Mutations at the interface of an antibody Fv with a single-stranded DNA-binding domain

The binder covered several β-strands and adjoining loops on the SSB domain of single-stranded DNA-binding protein 2 from Chlorobaculum tepidum. This surface mixed exposed aromatic and aliphatic side chains with polar and charged ones, many of them basic. All structures and effects on binding described here were computed, not measured.

Target sequence: INSVIIAGNLTKDPVFRQTNSGGTPVVNFSIACNRRFRDSNHQWQEDVCYVGVVAWNKLAESCRDNLRKSSAVLVDGELQSRTWKAQDGTSRTVVEIKARRIQFLN

Starting Fv: VH: QVQLVQSGAEVKKPGASVKVSCKASGYTFTLSFIHWVRQAPGQGLEWMGYIFPKDGETKYHQNFKDRVTMTRDTSISTAYMELSRLRSDDTAVYYCARAGDFILPTYAFDYWGQGTTVTVSS VL: DIVMSQSPSSLSASVGDRVTITCKSSQSLLDKDYDIIYLAWYQQKPGKSPKLLIYWADILESGVPDRFSGSGSGTDFTLTISSLQPEDFATYYCQQAYKGSTFGQGTKLEIK

Here is the predicted structure of the unmutated complex.
């Protein structure tokens, strides 16, 4: 099972493009998800999780039209691993959410 | 509020070394490349190389490979560029720049330091 | 090195003009694995650090006025300013970020 549900706020405006190979709509954005927790000393700490989101096709167009920096969303999707190849063949792996559904929150 | 703050101007004699610092804030320092670019008076931008702060991996442009060292101190989110055996034609403004963030690795230089003027004169 | 050739070297134009700057790379900047073109444009005003305008050939950086646009594929790229403003007096650089980095030699834009 690979299912993720996360709520948070966009850190920047979404980046919309159409793929060079087929003109397919795609949007990338990142969200910040804050949480509070108590440490072993019973003191409140705050933690922020930053995660990338990708959406395709009509969902991508909907994100382009409705989302901006700071917009609140609930993302339902699956984790996927993407390898970014740097120059000279060096690579790094990032984990992102491939969105199935996105609810725009107030 | 990503910010890169560089060390102050330097005046050096030929044959000396200079070490320029670049303190990063407002993002996760270890997860984005830091590049160094210089600009001689009245000239264009010249790429010198990069460092990836997490593991310290570097790549230097061939023109600087024998004289440049790029390092970092992750405990204070600071990158360093040291250029040795200075010549008068190393007089330039030296910039550090971030190459996108980890979540969307654009590899474009979206934030630049303010620049550090290095003057090499006899 | 991937060579980046900018044209023209300098340019004079009036406020309101449409301005076009071109950039050619010696190799394709398209990464077929990611379907991304690693070409960027920067603006630099005298005494200031460069400012990113466009990345991935045609994506406008956040906060950059929409009179700036980029286009191109493969090896030929264009920066366009649709209606020149007085604050656009600057030098413009293209950059490849595909294999190391290389900048074009710059285009100085002077406002008449």
């Amino acid at each position: 099972i690979n299912s993720v549900i996360i709520a948070g706020n966009l850190t920047k405006d979404p980046v919309f493009r159409q793929t060079n190979s087929g003109g397919t709509p795609v949007v990338n954005f990142s969200i910040a998800c804050n949480r509070r927790f108590r440490d072993s000393n019973h003191q409140w700490q705050e933690d922020v999780c930053y995660v990338g989101v990708v959406a395709w096709n009509k969902l991508a167009e909907s994100c382009r039209d409705n989302l901006r920096k700071s917009s609140a969303v609930l993302v339902d999707g699956e984790l996927q691993s993407r390898t970014w190849k740097a120059q000279d063949g060096t690579s790094r792996t990032v984990v992102e959410i491939k969105a199935r559904r996105i609810q725009f929150l107030n | 509020q990503v910010q890169l703050v560089q060390s102050g101007a330097e005046v050096k004699k030929p044959g000396a070394s200079v070490k320029v610092s670049c303190k990063a804030s407002g993002y996760t320092f270890t997860l984005s490349f830091i590049h160094w670019v210089r600009q001689a008076p009245g000239q264009g931008l010249e790429w010198m190389g990069y460092i990836f702060p997490k593991d310290g991996e570097t790549k230097y442009h061939q023109n600087f490979k024998d004289r440049v060292t790029m390092t970092r101190d992750t405990s204070i989110s600071t990158a360093y560029m040291e250029l040795s055996r200075l010549r008068s034609d190393d007089t330039a403004v030296y910039y550090c720049a971030r190459a996108g963030d980890f979540i969307l690795p654009t590899y474009a230089f979206d934030y630049w330091g303010q620049g550090t003027t290095v003057t090499v004169s006899s | 090195d991937i060579v980046m050739s900018q044209s023209p070297s300098s340019l004079s134009a009036s406020v309101g003009d449409r301005v076009t700057i071109t950039c050619k790379s010696s190799q394709s900047l398209l990464d077929k694995d990611y379907d991304i073109i690693y070409l960027a444009w920067y603006q630099q005003k005298p005494g200031k650090s460069p400012k990113l305008l466009i990345y991935w050939a045609d994506i406008l950086e956040s906060g950059v006025p929409d009179r700036f646009s980029g286009s191109g594929s493969g090896t030929d790229f264009t920066l366009t300013i649709s209606s020149l403003q007085p604050e656009d007096f600057a030098t413009y650089y293209c950059q490849q970020a595909y294999k190391g980095s290389t900048f074009g030699q710059g285009t100085k834009l002077e406002i008449k």

Binder residues carry H: for the heavy chain or L: for the light chain, and target residues have no prefix. Numbering is sequential along each chain and follows no antibody scheme.

In the starting model, CDR-H3 lay across N28, S30, Y50, W84, R92 and V94, while H:F33 and H:F52 also leaned on R92. CDR-L1 hydrogen-bonded to the stretches from R17 to S21 and from T83 to K85, and CDR-L2 covered V15 and R17. Each candidate was made from, and compared with, the best design so far, called the working design.

H:I103T was predicted to bind slightly more strongly than the starting design. Isoleucine had rested against S30 and Y50. Threonine kept those contacts, hydrogen-bonded to S30 and also reached V51 and G52. Its hydroxyl probably suited the serine better than a purely hydrocarbon side chain did. This candidate became the working design.

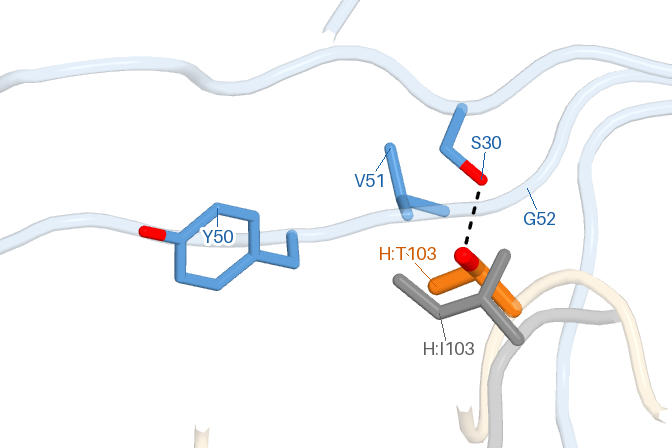
H:I103T beside S30, Y50, V51 and G52, with the old side chain gray, the new one orange and target residues blue. Dashes in these pictures mark polar contacts in a single prediction; the text counts only contacts that most of the models share.

Once H:Y107L was made, the predicted interaction remained about as strong as in the working design. Tyrosine had lain against W84 and hydrogen-bonded to the K85 backbone. Leucine touched both residues without that bond, while H:Y50 formed its own bond to K85, possibly compensating. The mutation was not kept.

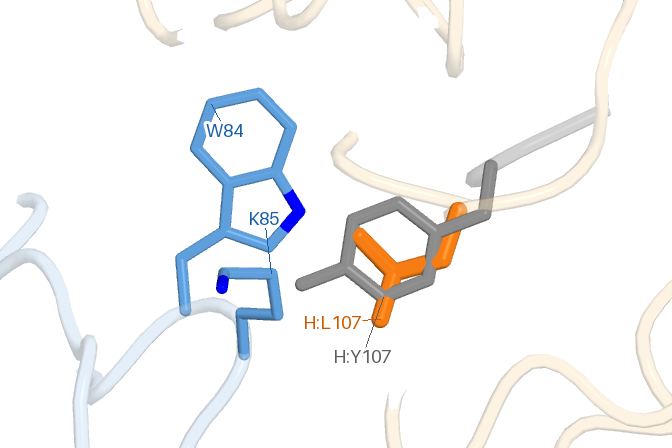
H:Y107L beside W84 and K85.

When H:F102M was modeled, the stability of the complex was essentially unaffected. Phenylalanine had only grazed W84 and V94, whereas methionine settled against W84 and bonded to R82 through its backbone. Losses elsewhere, including the contact of H:F52 with R92, may have offset these gains. The working design stood.

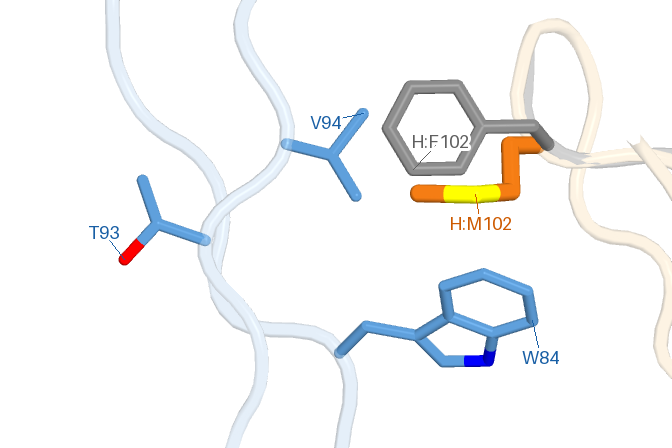
H:F102M beside W84, T93 and V94.

For the L:Y55V candidate, the computed verdict was a greatly impaired binder. This framework tyrosine had rested on V15, and the much shorter valine may have been unable to reach it. The candidate could not be placed reliably on the target, so that explanation remained tentative. Tyrosine was retained.

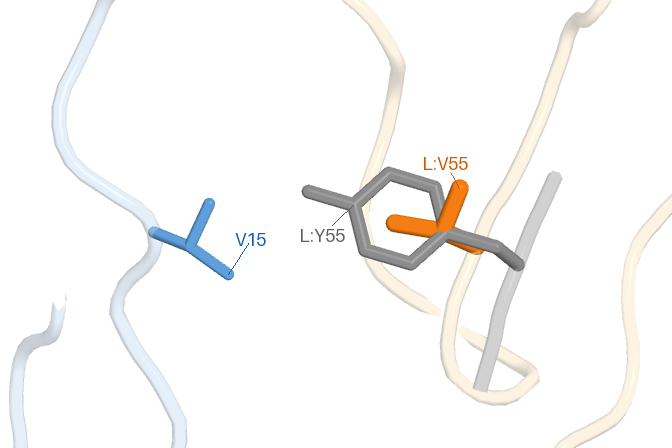
L:Y55V shown with V15.

The candidate with H:F52L and L:Y34R seemed, in the model, to bind about as strongly as the working design. Leucine took over the phenylalanine's contact with R92. L:R34 gave up the tyrosine's hydrogen bonds to R17 and T83 and brought a positive charge near R82. New salt bridges, from L:D35 to R17 and from L:E61 to K12, may have balanced that cost. Neither mutation was carried forward.

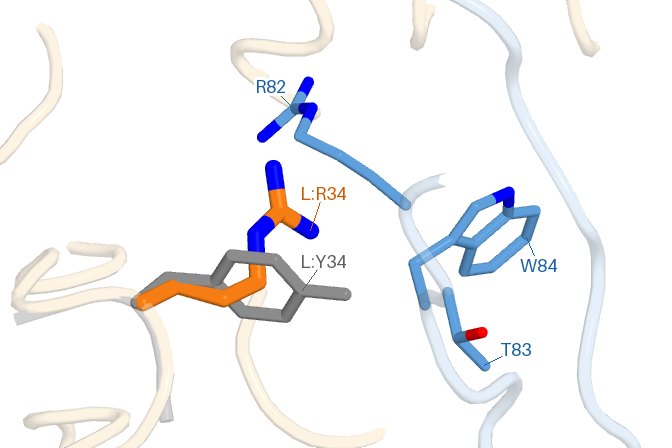
L:Y34R beside R82, T83 and W84.

The H:F102E candidate looked like neither a better nor a worse predicted binder. In place of the phenylalanine's marginal contacts, glutamate lay against Y50 and bonded through its backbone to R92. However, H:D55 and H:E57 lost their salt bridges to R92, which suggested that one way of holding the arginine had been traded for another. The candidate was set aside.

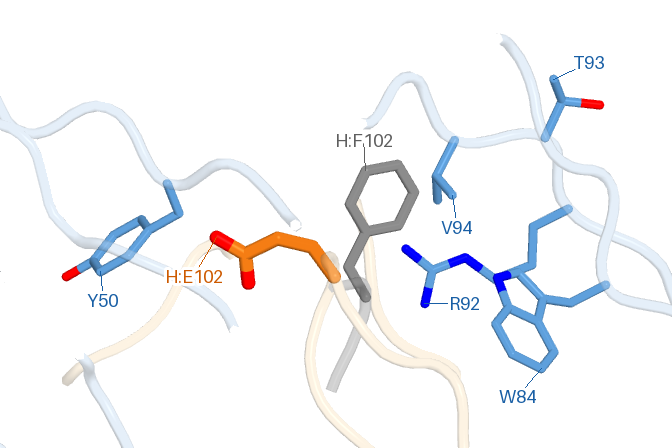
H:F102E beside Y50, W84, R92 and V94.

Against the working design, H:T58Y with L:I59M was predicted to bind far more weakly. H:T58 had made no consistent target contact, while L:I59 had helped cover V15. No dependable binding geometry emerged. Disturbed packing at V15 or crowding of CDR-H2 by the tyrosine could have been responsible, and both mutations were discarded.

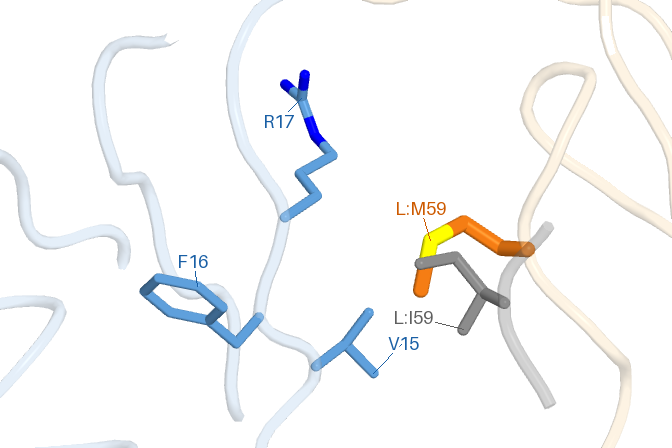
L:I59M shown with V15, F16 and R17.

Once H:T103F, H:Y107L, L:E61Q and L:G100T were made, predicted binding was preserved at about the same level. H:F103 touched only Y50, without the bond to S30, and L:Q61 stayed clear of the target like the glutamate before it. The binder shifted, with H:L107, H:H35 and the backbone of L:T100 engaging Q87 while H:F52 and H:D55 lost contacts with R92. The exchange appeared to bring no net benefit and was not adopted.

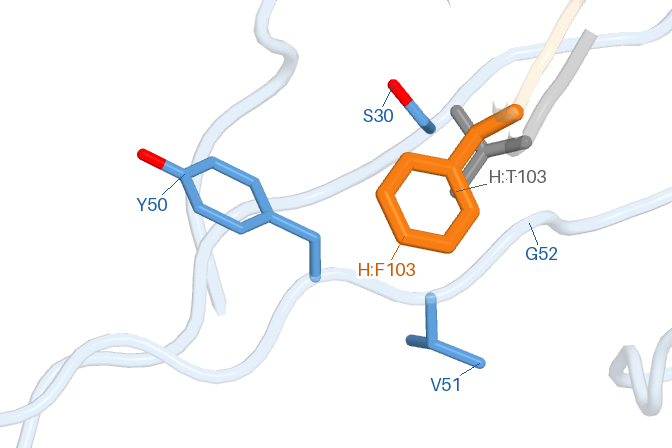
H:T103F beside S30, Y50, V51 and G52.

When L:D35E was modeled, the complex was about as stable as before. Aspartate had sat against T19 and hydrogen-bonded to R17, N20 and S21. Glutamate kept the charge and still bonded to those residues, so this loop apparently accommodated a longer acid. Aspartate stayed in the working design.

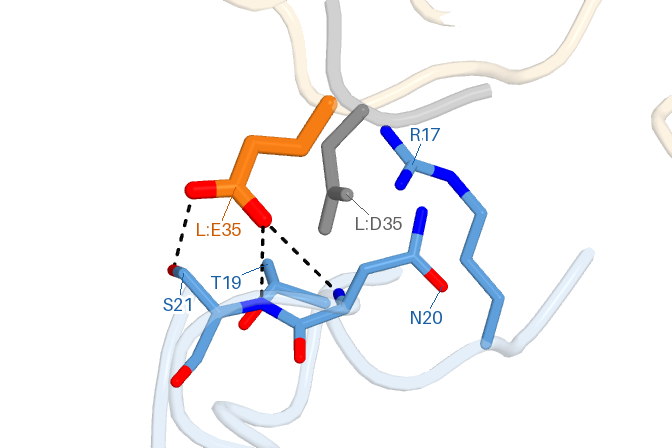
L:D35E beside R17, T19, N20 and S21.

For H:F33L, H:D101M, L:D35Q and L:I59Y together, the predicted verdict was a severely impaired binder. Previously H:F33 had contacted W84, H:D101 had brushed S30, L:D35 had held the loop around N20, and L:I59 had met V15. The new placement was too uncertain to assign contacts. Removing the acid near R17 or adding bulk at V15 might have hurt, but no mutation could be singled out. All were dropped.

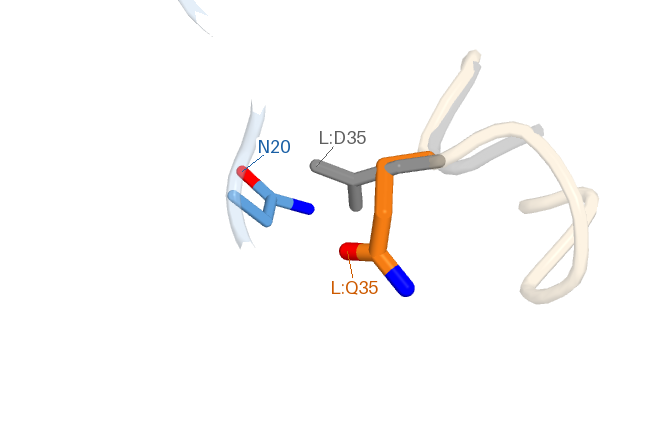
L:D35Q shown with N20, with the old binder laid onto the new pose.

The candidate carrying H:F52W, H:T103Q, L:Y34H and L:I37N seemed to match the working design in predicted affinity. H:Q103 replaced the bond to S30 with one to the G52 backbone, and L:H34 preserved the tyrosine's bonds to R17 and T83. H:W52 only skimmed R92, whose salt bridges to CDR-H2 disappeared, and L:N37 lost a faint contact with N20. Gains elsewhere, such as a bond from H:H35 to Q87, perhaps made up the difference. The working design was unchanged.

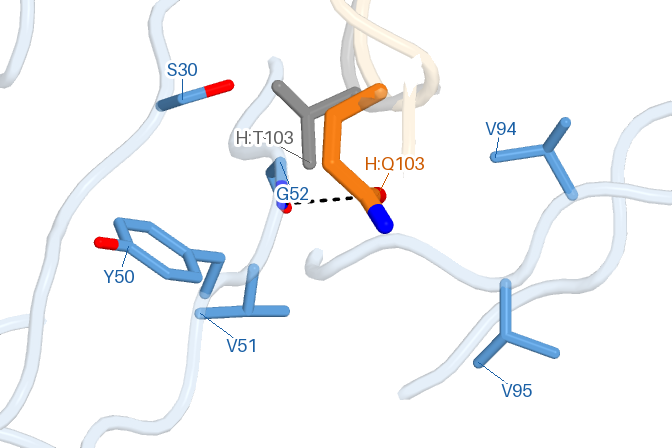
H:T103Q beside S30, Y50, V51, G52 and V94.

H:F102E with H:Y107K looked neither better nor worse than the working design in predicted binding. Glutamate made firmer contact with V94 than phenylalanine had, while lysine lost the tyrosine's hold on W84 and K85. That loss seemed tolerable, hinting that H:Y107 was dispensable. Neither mutation was retained.

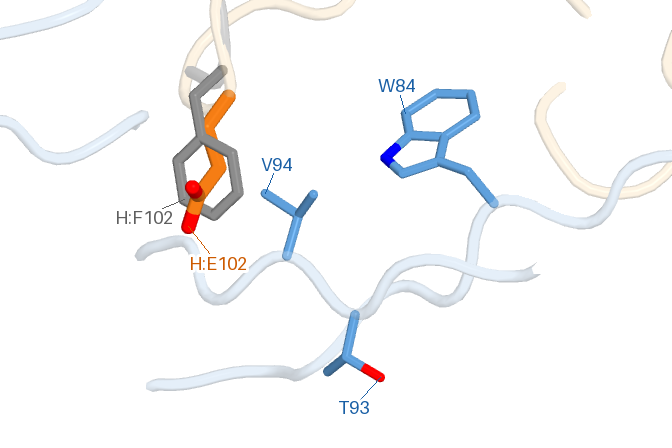
H:F102E beside W84, T93 and V94.

Compared with the working design, H:L31R with L:Y34R was predicted to bind more strongly. H:L31 had made no lasting contact, but the longer arginine reached Y50, and arginine generally pairs well with aromatic rings. L:R34 kept a backbone bond to R17, lost the tyrosine's contacts with T83 and sat near the like charge of R82. As in the earlier candidate containing L:Y34R, the neighboring L:D35 gained a salt bridge to R17. That earlier pair had brought no improvement, which suggested a role for H:R31, although neither arginine was tested alone. Both entered the working design.

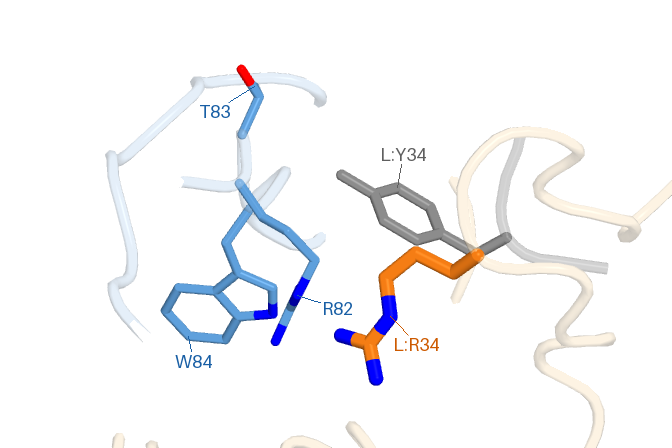
L:Y34R shown with R82, T83 and W84.

Once H:F102I, H:Y107G, L:D58N and L:K99S were made, the predicted interaction was strengthened. H:I102 rested on V94, whereas phenylalanine had rested on W84. Glycine gave up the tyrosine's contacts with W84, K85 and Q87, and L:R34 now lay against W84. L:N58 remained away from the target, and L:S99 stayed at its fringe near D88. Removing the aromatic rings may have eased crowding around W84, but the contacts did not clearly explain the gain. All four mutations were carried forward.

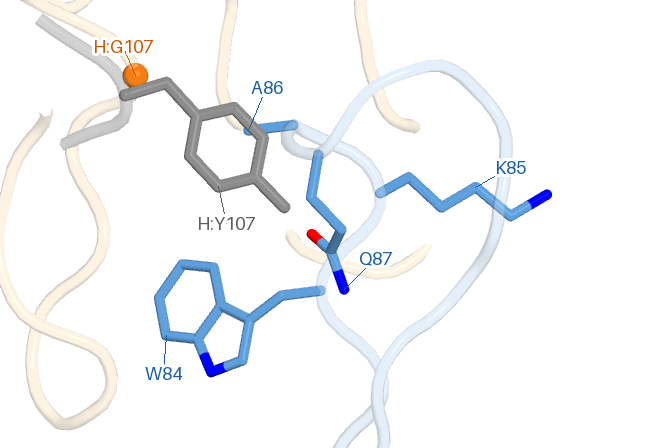
H:Y107G beside W84, K85, A86 and Q87.

When H:R31D, H:T103I, L:R34Y and L:D35G were modeled, the complex was greatly destabilized. The set replaced the arginine on Y50 with a short acid, removed the hydroxyl bonded to S30, took away the arginine on W84 and deleted the carboxylate paired with R17. No trustworthy pose remained. Because H:I103 and L:Y34 had been tolerated in the starting design, H:R31D and L:D35G were the likelier causes, though this was not isolated. The candidate was rejected.

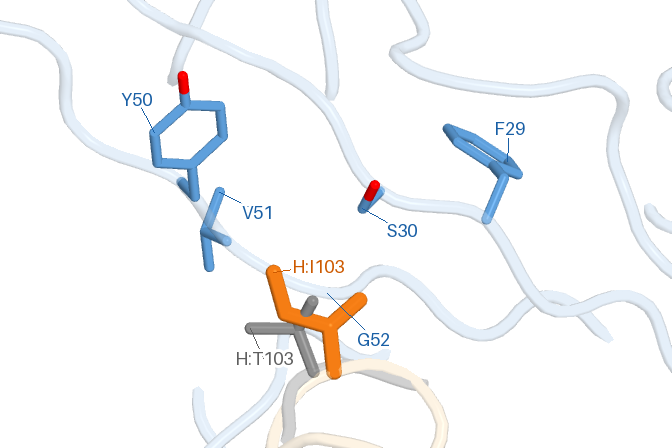
H:T103I shown with F29, S30, Y50, V51 and G52.

The best design overall carried H:L31R, H:F102I, H:I103T, H:Y107G, L:Y34R, L:D58N and L:K99S. It was predicted to bind far better than the starting Fv, and its interface was modeled with moderate confidence.

Final Fv: VH: QVQLVQSGAEVKKPGASVKVSCKASGYTFTRSFIHWVRQAPGQGLEWMGYIFPKDGETKYHQNFKDRVTMTRDTSISTAYMELSRLRSDDTAVYYCARAGDITLPTGAFDYWGQGTTVTVSS VL: DIVMSQSPSSLSASVGDRVTITCKSSQSLLDKDRDIIYLAWYQQKPGKSPKLLIYWANILESGVPDRFSGSGSGTDFTLTISSLQPEDFATYYCQQAYSGSTFGQGTKLEIK

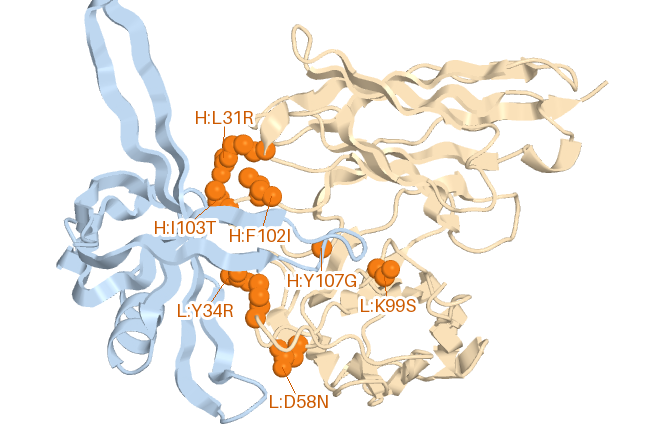
The whole final complex, with the target pale blue, the binder pale orange and side chains that differ from the start as orange spheres.

In the heavy chain, the predictions favored a small hydrogen-bonding side chain facing S30. H:T103 gave only a slight gain there, but it was the only gain traced to a single mutation, and larger residues were tolerated in combinations. The predictions also favored a long cationic H:R31 on Y50 and a less bulky CDR-H3, with H:I102 on V94 and H:G107, each as part of a group of mutations. R92 was held by the rings of H:F33 and H:F52 and the acids H:D55 and H:E57. W84 was covered by H:P105, L:I36 and L:R34, the last accepted despite its closeness to R82.

In the light chain, the predictions favored keeping L:Y55, L:W56 and L:I59 as an aromatic and aliphatic cover over V15, and an acid at L:35 beside R17, N20 and S21. The clearest change to avoid was shortening L:Y55 to valine. Every candidate that replaced L:I59 or removed the acid at L:35 also fared far worse, though always alongside other mutations. Gaining contacts around Q87 while loosening the hold of CDR-H2 on R92 brought no predicted advantage.